# Changing a nanobody against a DUF4440 domain-containing protein

The target, a DUF4440 domain-containing protein: MSQTVQEFFDLSEAAWIAGDADAVAELYTADATVVTSGAALRSRAEIRQFFKTGFAGPLKGSAPLDRQESIRYAGADVAIVSSTSGIRMAGEPEVPADRIRRATWVLTREGDHWLAAAYHNSPA

The starting nanobody, numbered sequentially along its chain: EVQLVESGGRLVRTGGSLRLSCAASGFISDILLTGWFRQAPGKEREVVAAIDFLLDIIWHADFVKGRFTISRDNAKNTVYLQMNSLKPEDTAVYYCAALGRSVRLSVDDGDYWGQGTQVTVSS

Modelled complex:
């Protein structure tokens, strides 16, 4: 039974809420990119280290917001997802409007699992 | 390679203000997260404030909210800590730290630290 694209996002949310940087990183391909207006990560190893540091400090107790608005398949093994995204910091009732982002995910299917190959966001 | 140089620590009176600076050599795009930590004698090092360049998040610890503000000047490649309403319990060595991009990761990789700057707040 193959993992769905929705199950990828469920796993991503669970790993973040658990503060588990290894689990977060394993949802990305080895050479995955995460790009924002401020910086970029260029491998699973960089993603792991980033979240390890984040969960020990600024991201402790945070939760992700990712509301998928469309899923488009480019053949059997690639999904392109458009979402509204953000981070609810510890103690916040919701993600503030000025920290809402528009995101594109590129997921690739490897065996029975979807992994993120690329992630990009920009201000909404 | 990222190198961090702190400045600005000194003796100030209770209620006073002070600005710490942290100059980074290297491109700001090579720093993913930067922050200020402090360590008082006999206490563990604790995070005071941070800027996350990937997520565009500015964070302050609860014990300094409303009094301290972290900021950056991209043109000078410098991160600041503005410290207002200082209290004797703010006395500590303040360290600038960064998580940079590195392809050679080990248990010690990803962290860069300045030498520390002493802040002393008198009664």
């Amino acid at each position: 039974m193959s993992q769905t694209v929705q199950e990828f996002f469920d796993l991503s949310e669970a790993a973040w809420i658990a503060g588990d940087a290894d689990a977060v990183a394993e949802l990305y391909t080895a050479d995955a990119t995460v790009v924002t207006s401020g910086a970029a990560l260029r491998s699973r190893a960089e993603i792991r280290q980033f979240f390890k540091t984040g969960f020990a400090g600024p991201l402790k107790g945070s939760a992700p917001l990712d509301r998928q608005e469309s899923i488009r398949y480019a053949g059997a093994d690639v999904a392109i997802v458009s979402s509204t995204s953000g981070i609810r910091m510890a103690g916040e009732p919701e993600v503030p409007a000025d920290r809402i982002r528009r995101a594109t995910w590129v997921l690739t299917r490897e065996g029975d699992h979807w992994l993120a190959a690329a992630y990009h966001n920009s201000p909404a | 390679e990222v190198q961090l140089v702190e400045s600005g620590g000194r003796l100030v009176r209770t209620g006073g203000s002070l600005r710490l600076s942290c100059a980074a050599s290297g491109f700001i795009s090579d720093i993913l997260l930067t922050g200020w930590f402090r360590q008082a004698p006999g206490k563990e090092r604790e995070v005071v404030a941070a800027i996350d360049f990937l997520l565009d998040i500015i964070w302050h610890a609860d014990f300094v909210k409303g009094r301290f503000t972290i900021s950056r000047d991209n043109a000078k490649n410098t991160v600041y800590l503005q410290m207002n309403s200082l209290k004797p319990e703010d006395t500590a060595v303040y360290y600038c730290a960064a998580l940079g991009r590195s392809v050679r990761l080990s248990v010690d990789d990803g962290d860069y630290w300045g030498q520390g700057t002493q802040v002393t707040v008198s009664s």

All structures here are predictions, and each effect comes from comparing computed interfaces, not from measurement.

1. What happens if the binder takes L32V, D56G and L105F together? The result is a predicted loss, so the starting design stays. Binder L32 originally rests against target L41 and F50, D56 forms a salt bridge with target R101, and L105 grazes target A45. The variant cannot be placed reliably, so blaming the shorter valine or the missing charge is only an inference.

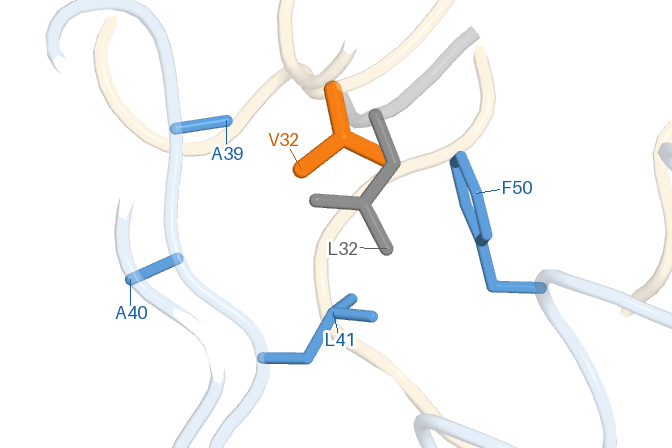
Binder L32V near target L41 and F50, with the old side chain gray, the new one orange and target residues blue. Dashes in these pictures mark polar contacts in a single prediction; the text goes by what most predictions agree on, which may be fewer bonds.

2. How do W59L, R101K and S102Y fare? They bring a predicted loss and are dropped. Beforehand, binder W59 lies against target P58, S102 brushes target E46, and binder R101 pairs with that glutamate while hydrogen bonding to the target's A40 backbone. Lysine keeps the charge but may not reproduce arginine's bonding, though the new contacts are too uncertain to tell.

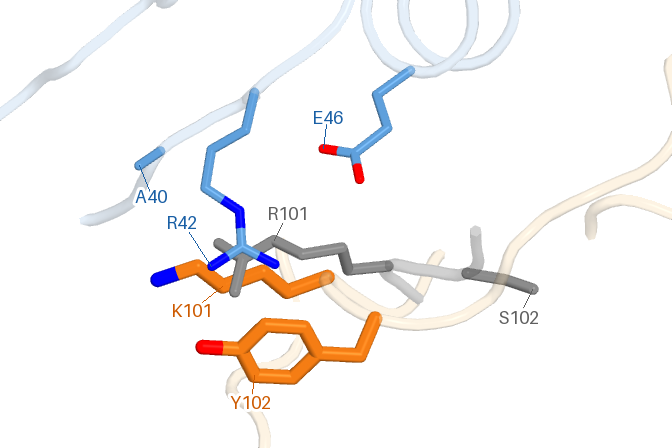
Binder R101K and S102Y with target A40, R42 and E46.

3. What does L54F do alone? It gives a predicted loss, and leucine stays. This CDR2 residue makes a backbone hydrogen bond to target T36 and nestles among target A39, A40, L41 and F50. A rigid ring may fit that space poorly, although no dependable pose shows how.

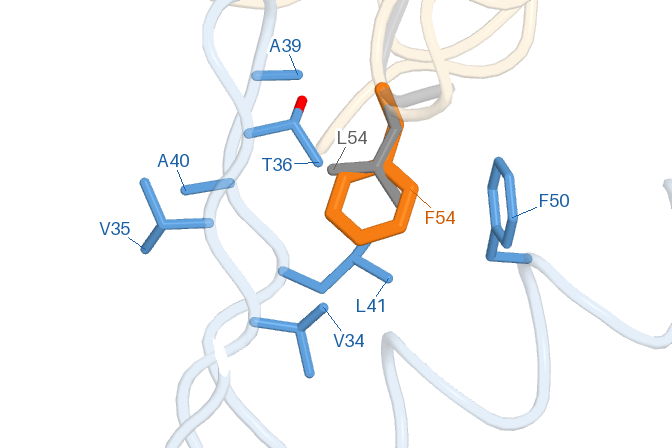
Binder L54F among target T36, A39, L41 and F50.

4. And if L54F comes with S102F and D109R? The predicted loss is large, and none is kept. Binder S102 only skims target E46, and D109 has no regular partner. Comparison with round 3 suggests that the added changes cost something, but with the variant's placement unresolved, the contacts do not say why.

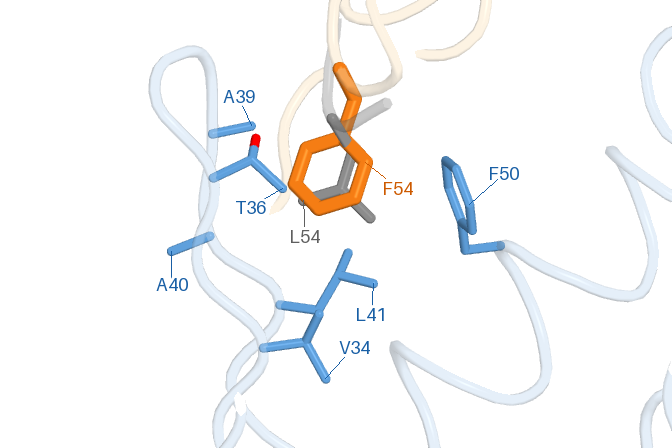
Binder L54F beside target V34, T36, L41 and F50.

5. What about L55F, one position along? This is a predicted gain and becomes the best design so far. The leucine touches target F50, L59 and I87; phenylalanine keeps F50 and I87, leaves L59, and reaches target W16 and F51. Its ring plausibly suits this aromatic pocket. Elsewhere, binder L33 takes over from L99 against target T53, and L54 parts from target A40.

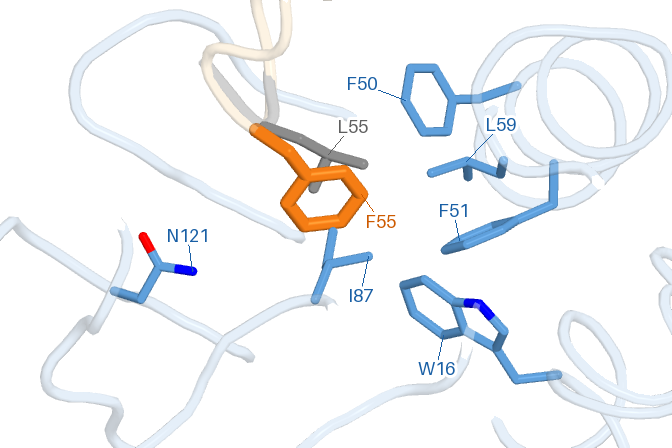
Binder L55F with target W16, F50, F51, L59 and I87.

6. With F55 in place, how does L54F behave? It comes out as a predicted loss and is set aside. Both residues touch target V34, T36, A39, L41 and F50, and both keep the backbone hydrogen bond. These unchanged partners leave the result unexplained.

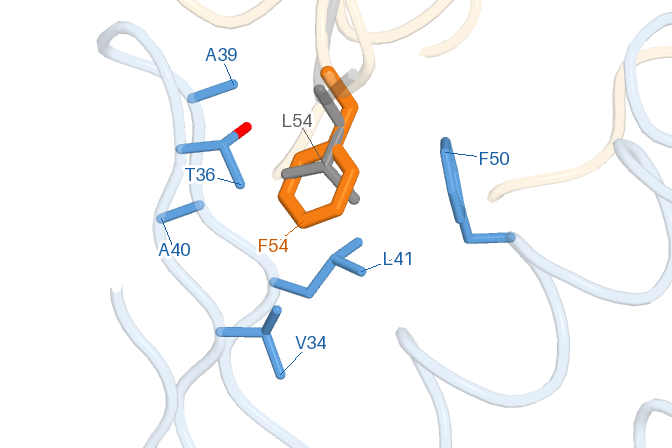
Binder L54F against target V34, T36, A39, L41 and F50.

7. What follows from D111L, in CDR3? A large predicted gain follows, and the change is carried forward. The aspartate has no lasting target contact, and leucine only brushes target T53, but binder L99 regains its contact with that threonine. So light a touch hardly explains the effect; removing the charge may help the loop settle.

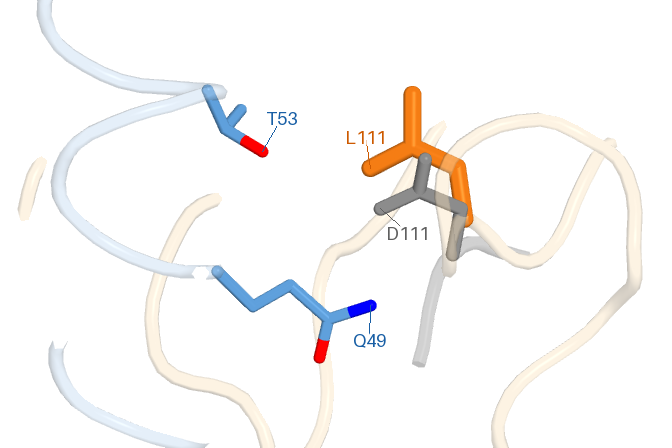
Binder D111L near target Q49 and T53.

8. How does the design respond to L33S, in CDR1? It shows a predicted loss, so leucine remains. Binder L33 leans on target F50 and T53, whereas serine holds neither, probably being too small and polar to cover them. Contacts also disappear between binder A50 and target P58, and between binder F55 and target W16.

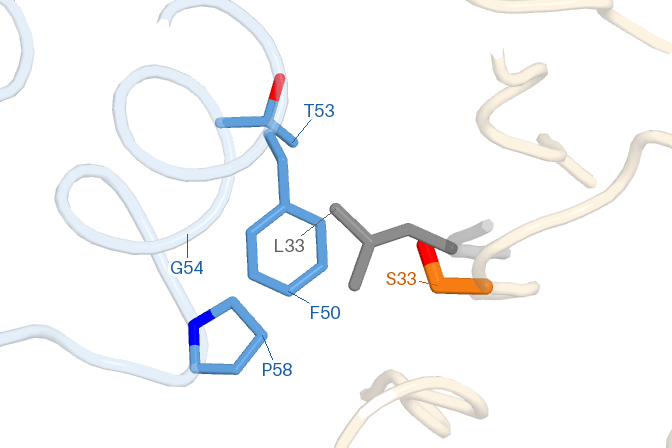
Binder L33S with target F50, T53, G54 and P58.

9. Where do F55L, L99G and G110A lead? They lead to a large predicted loss and are discarded. Before the changes, binder F55 occupies the aromatic pocket, L99 covers target Q49, F50 and T53, and G110 grazes Q49. Shrinking two hydrophobic side chains probably removes useful packing, though the variant has no trustworthy pose.

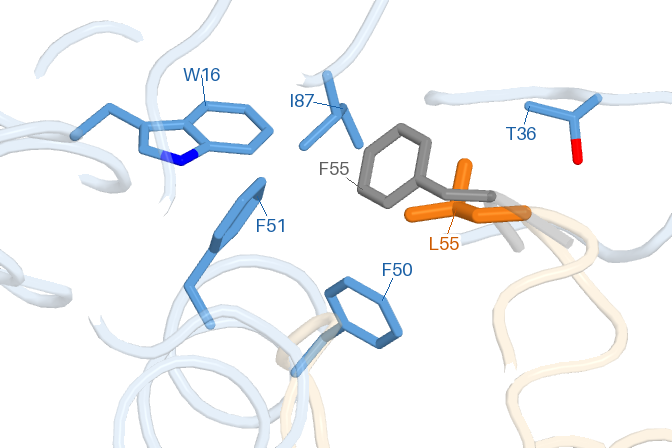
Binder F55L near target W16, F50, F51 and I87, with the variant laid onto the earlier design's pose.

10. What comes of L33I, F53I and V107P? Together they yield a predicted gain, and all are kept. Binder I33 holds target F50 and T53 and adds P58. Binder I53 settles against target G38, which phenylalanine only skimmed, while position 107 stays out of contact. Binder D52 also reaches target P58, F55 reaches target T36, and W59 hydrogen bonds to the target's G57 backbone. The fit seems closer, but no single change can claim the credit.

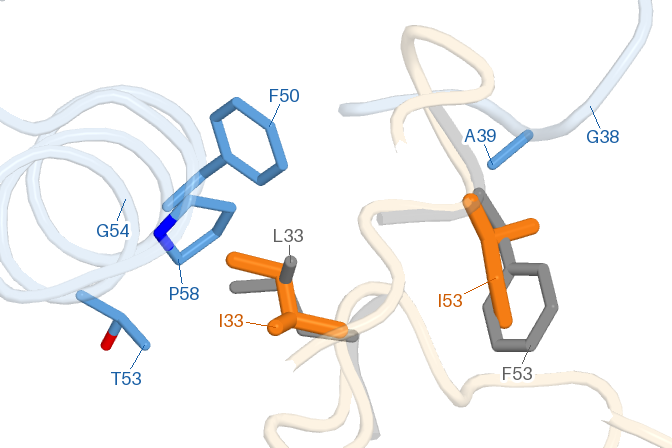
Binder L33I and F53I with target G38, F50, T53 and P58.

11. What is the effect of L32I, I53F and L54T? It is a large predicted loss, leaving the best design so far unchanged. Binder I32 trades target L41 for A39, and F53 meets target G38 only lightly. Binder T54 keeps the backbone hydrogen bond but gives up target V34 and L41, while L99 leaves target F50. Thinner hydrophobic coverage is a likely cause.

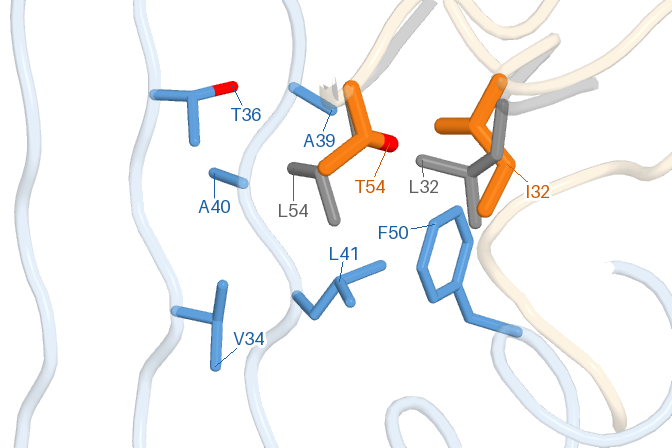
Binder L54T and L32I with target V34, T36, A39, L41 and F50.

12. Does V103L make a difference? The prediction is essentially unchanged, so valine stays. It has no steady partner, and the longer leucine merely grazes target A45 and Q49, apparently too little to matter.

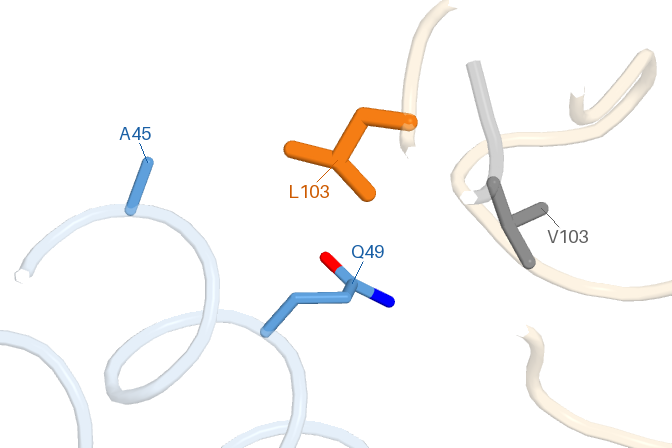
Binder V103L near target A45 and Q49.

13. What if V103L is joined by T34I and G110N? The trio produces a predicted gain and is adopted. Binder positions 34 and 103 make no persistent target contact before or after. Where glycine only brushed target Q49, however, N110 lies against it and forms a hydrogen bond. Pairing these amides is a plausible reason, though an internal effect of I34 cannot be excluded.

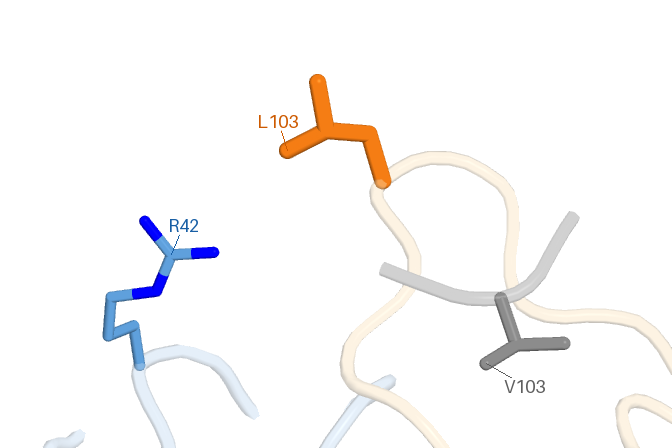
Binder V103L near target R42, with the old binder laid onto the new pose.

14. How do L54F, L103D and L105I turn out? They amount to a predicted loss and are left behind. Binder positions 103 and 105 remain out of steady contact. F54 adds target V34 and A40, and F55 adds target L59, but binder I53, I57 and R101 lose their packing with target G38, I87 and E46, respectively. The ring may make room at its neighbors' expense.

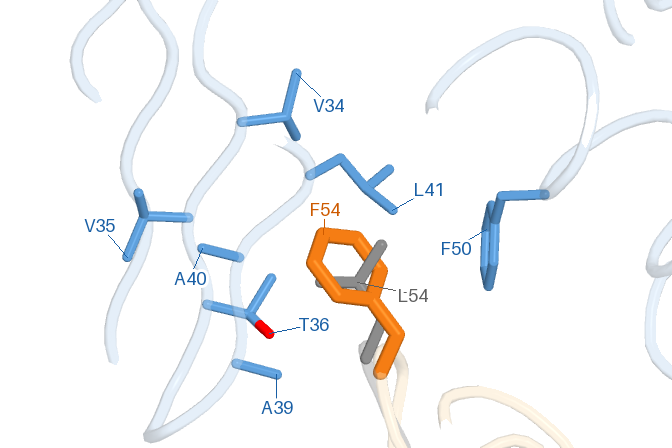
Binder L54F with target V34, T36, A40, L41 and F50.

15. What do I33V, P107N and D108E bring? They bring a predicted loss, so none carries forward. Binder V33 retains target F50 but lets go of T53 and P58, and binder D52 also loses P58, although L103 gains target E46. Since positions 107 and 108 hold no target residue either way, the shorter valine is the likeliest cause, without being isolated.

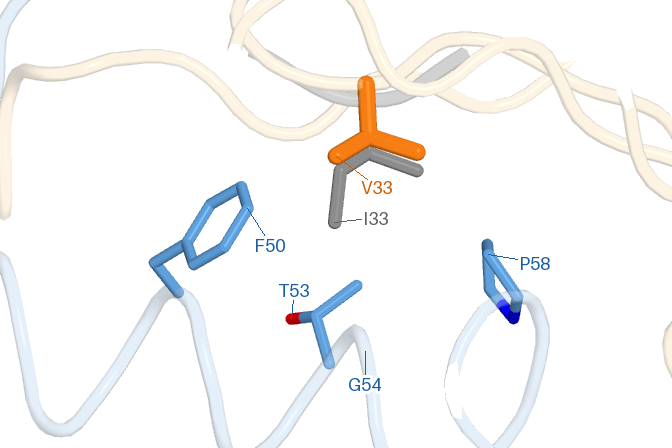
Binder I33V beside target F50, T53 and P58.

16. How does the binder take A50I, L99G and R101S? A large predicted loss rules them out. Binder I50 touches target P58 as alanine did, but G99 abandons target Q49, F50 and T53. Binder S101 still meets target E46, and swaps the hydrogen bond to target A40 for a backbone one with F50. The binder shifts, and its new contacts apparently fail to replace those lost.

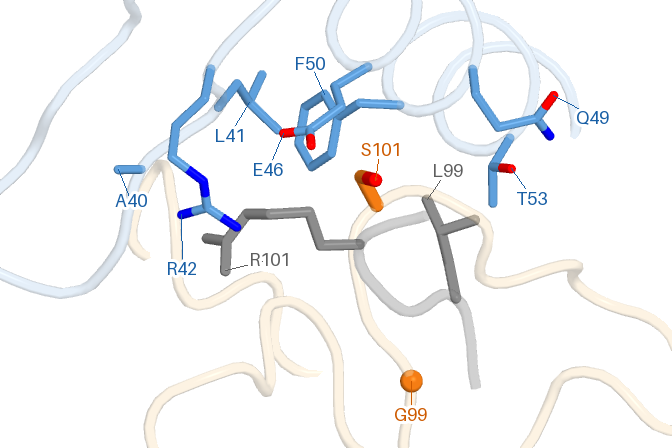
Binder R101S and L99G with target A40, E46, Q49, F50 and T53.

17. What happens with L32R, L99T and S106A? The predicted loss is large, and the changes are dropped. Binder L32 and L99 both flank target F50 beforehand, while S106 has no stable partner. Charged or polar replacements probably suit that hydrophobic surface poorly, but the variant's position is too uncertain to confirm it.

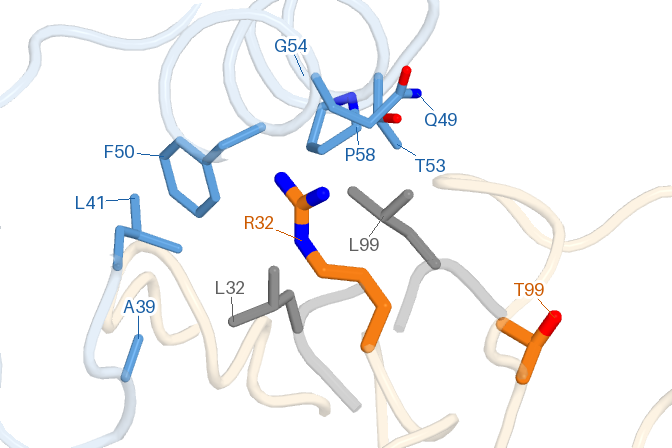
Binder L32R and L99T with target L41, Q49, F50 and T53.

The best design overall comes from round 13 and is a large predicted gain over the start, with a confidently modelled interface. It carries L33I, T34I, F53I, L55F, V103L, V107P, G110N and D111L.

Its sequence: EVQLVESGGRLVRTGGSLRLSCAASGFISDILIIGWFRQAPGKEREVVAAIDILFDIIWHADFVKGRFTISRDNAKNTVYLQMNSLKPEDTAVYYCAALGRSLRLSPDDNLYWGQGTQVTVSS

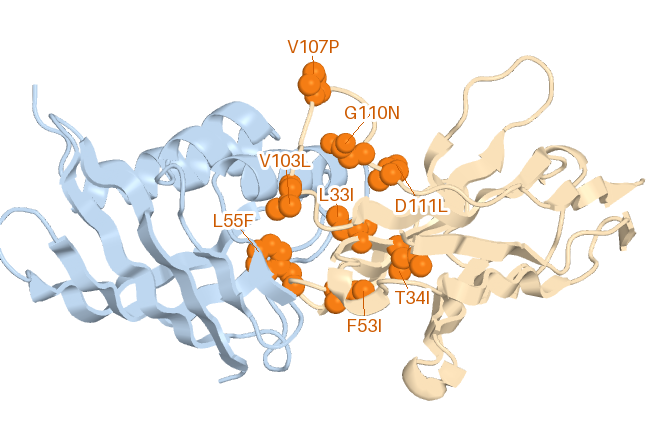
The whole final complex, with the target pale blue, the binder pale orange and side chains that differ from the start as orange spheres.

What, then, does this target want? The predictions favor hydrophobic cover around target F50, supplied by binder L32, I33, L54 and L99. They favor an aromatic ring at binder position 55, reaching target W16 and F51, and leucine over aspartate at binder position 111. Around this core, binder I53 and I57 add packing, while W59, R101 and N110 offer hydrogen bonds, though their separate contributions are untested.

The predictions disfavor phenylalanine at binder position 54 and serine at 33. On the less direct evidence of combined changes, they also discourage shortening I33, putting small or polar residues at 32, 54 or 99, and replacing binder R101.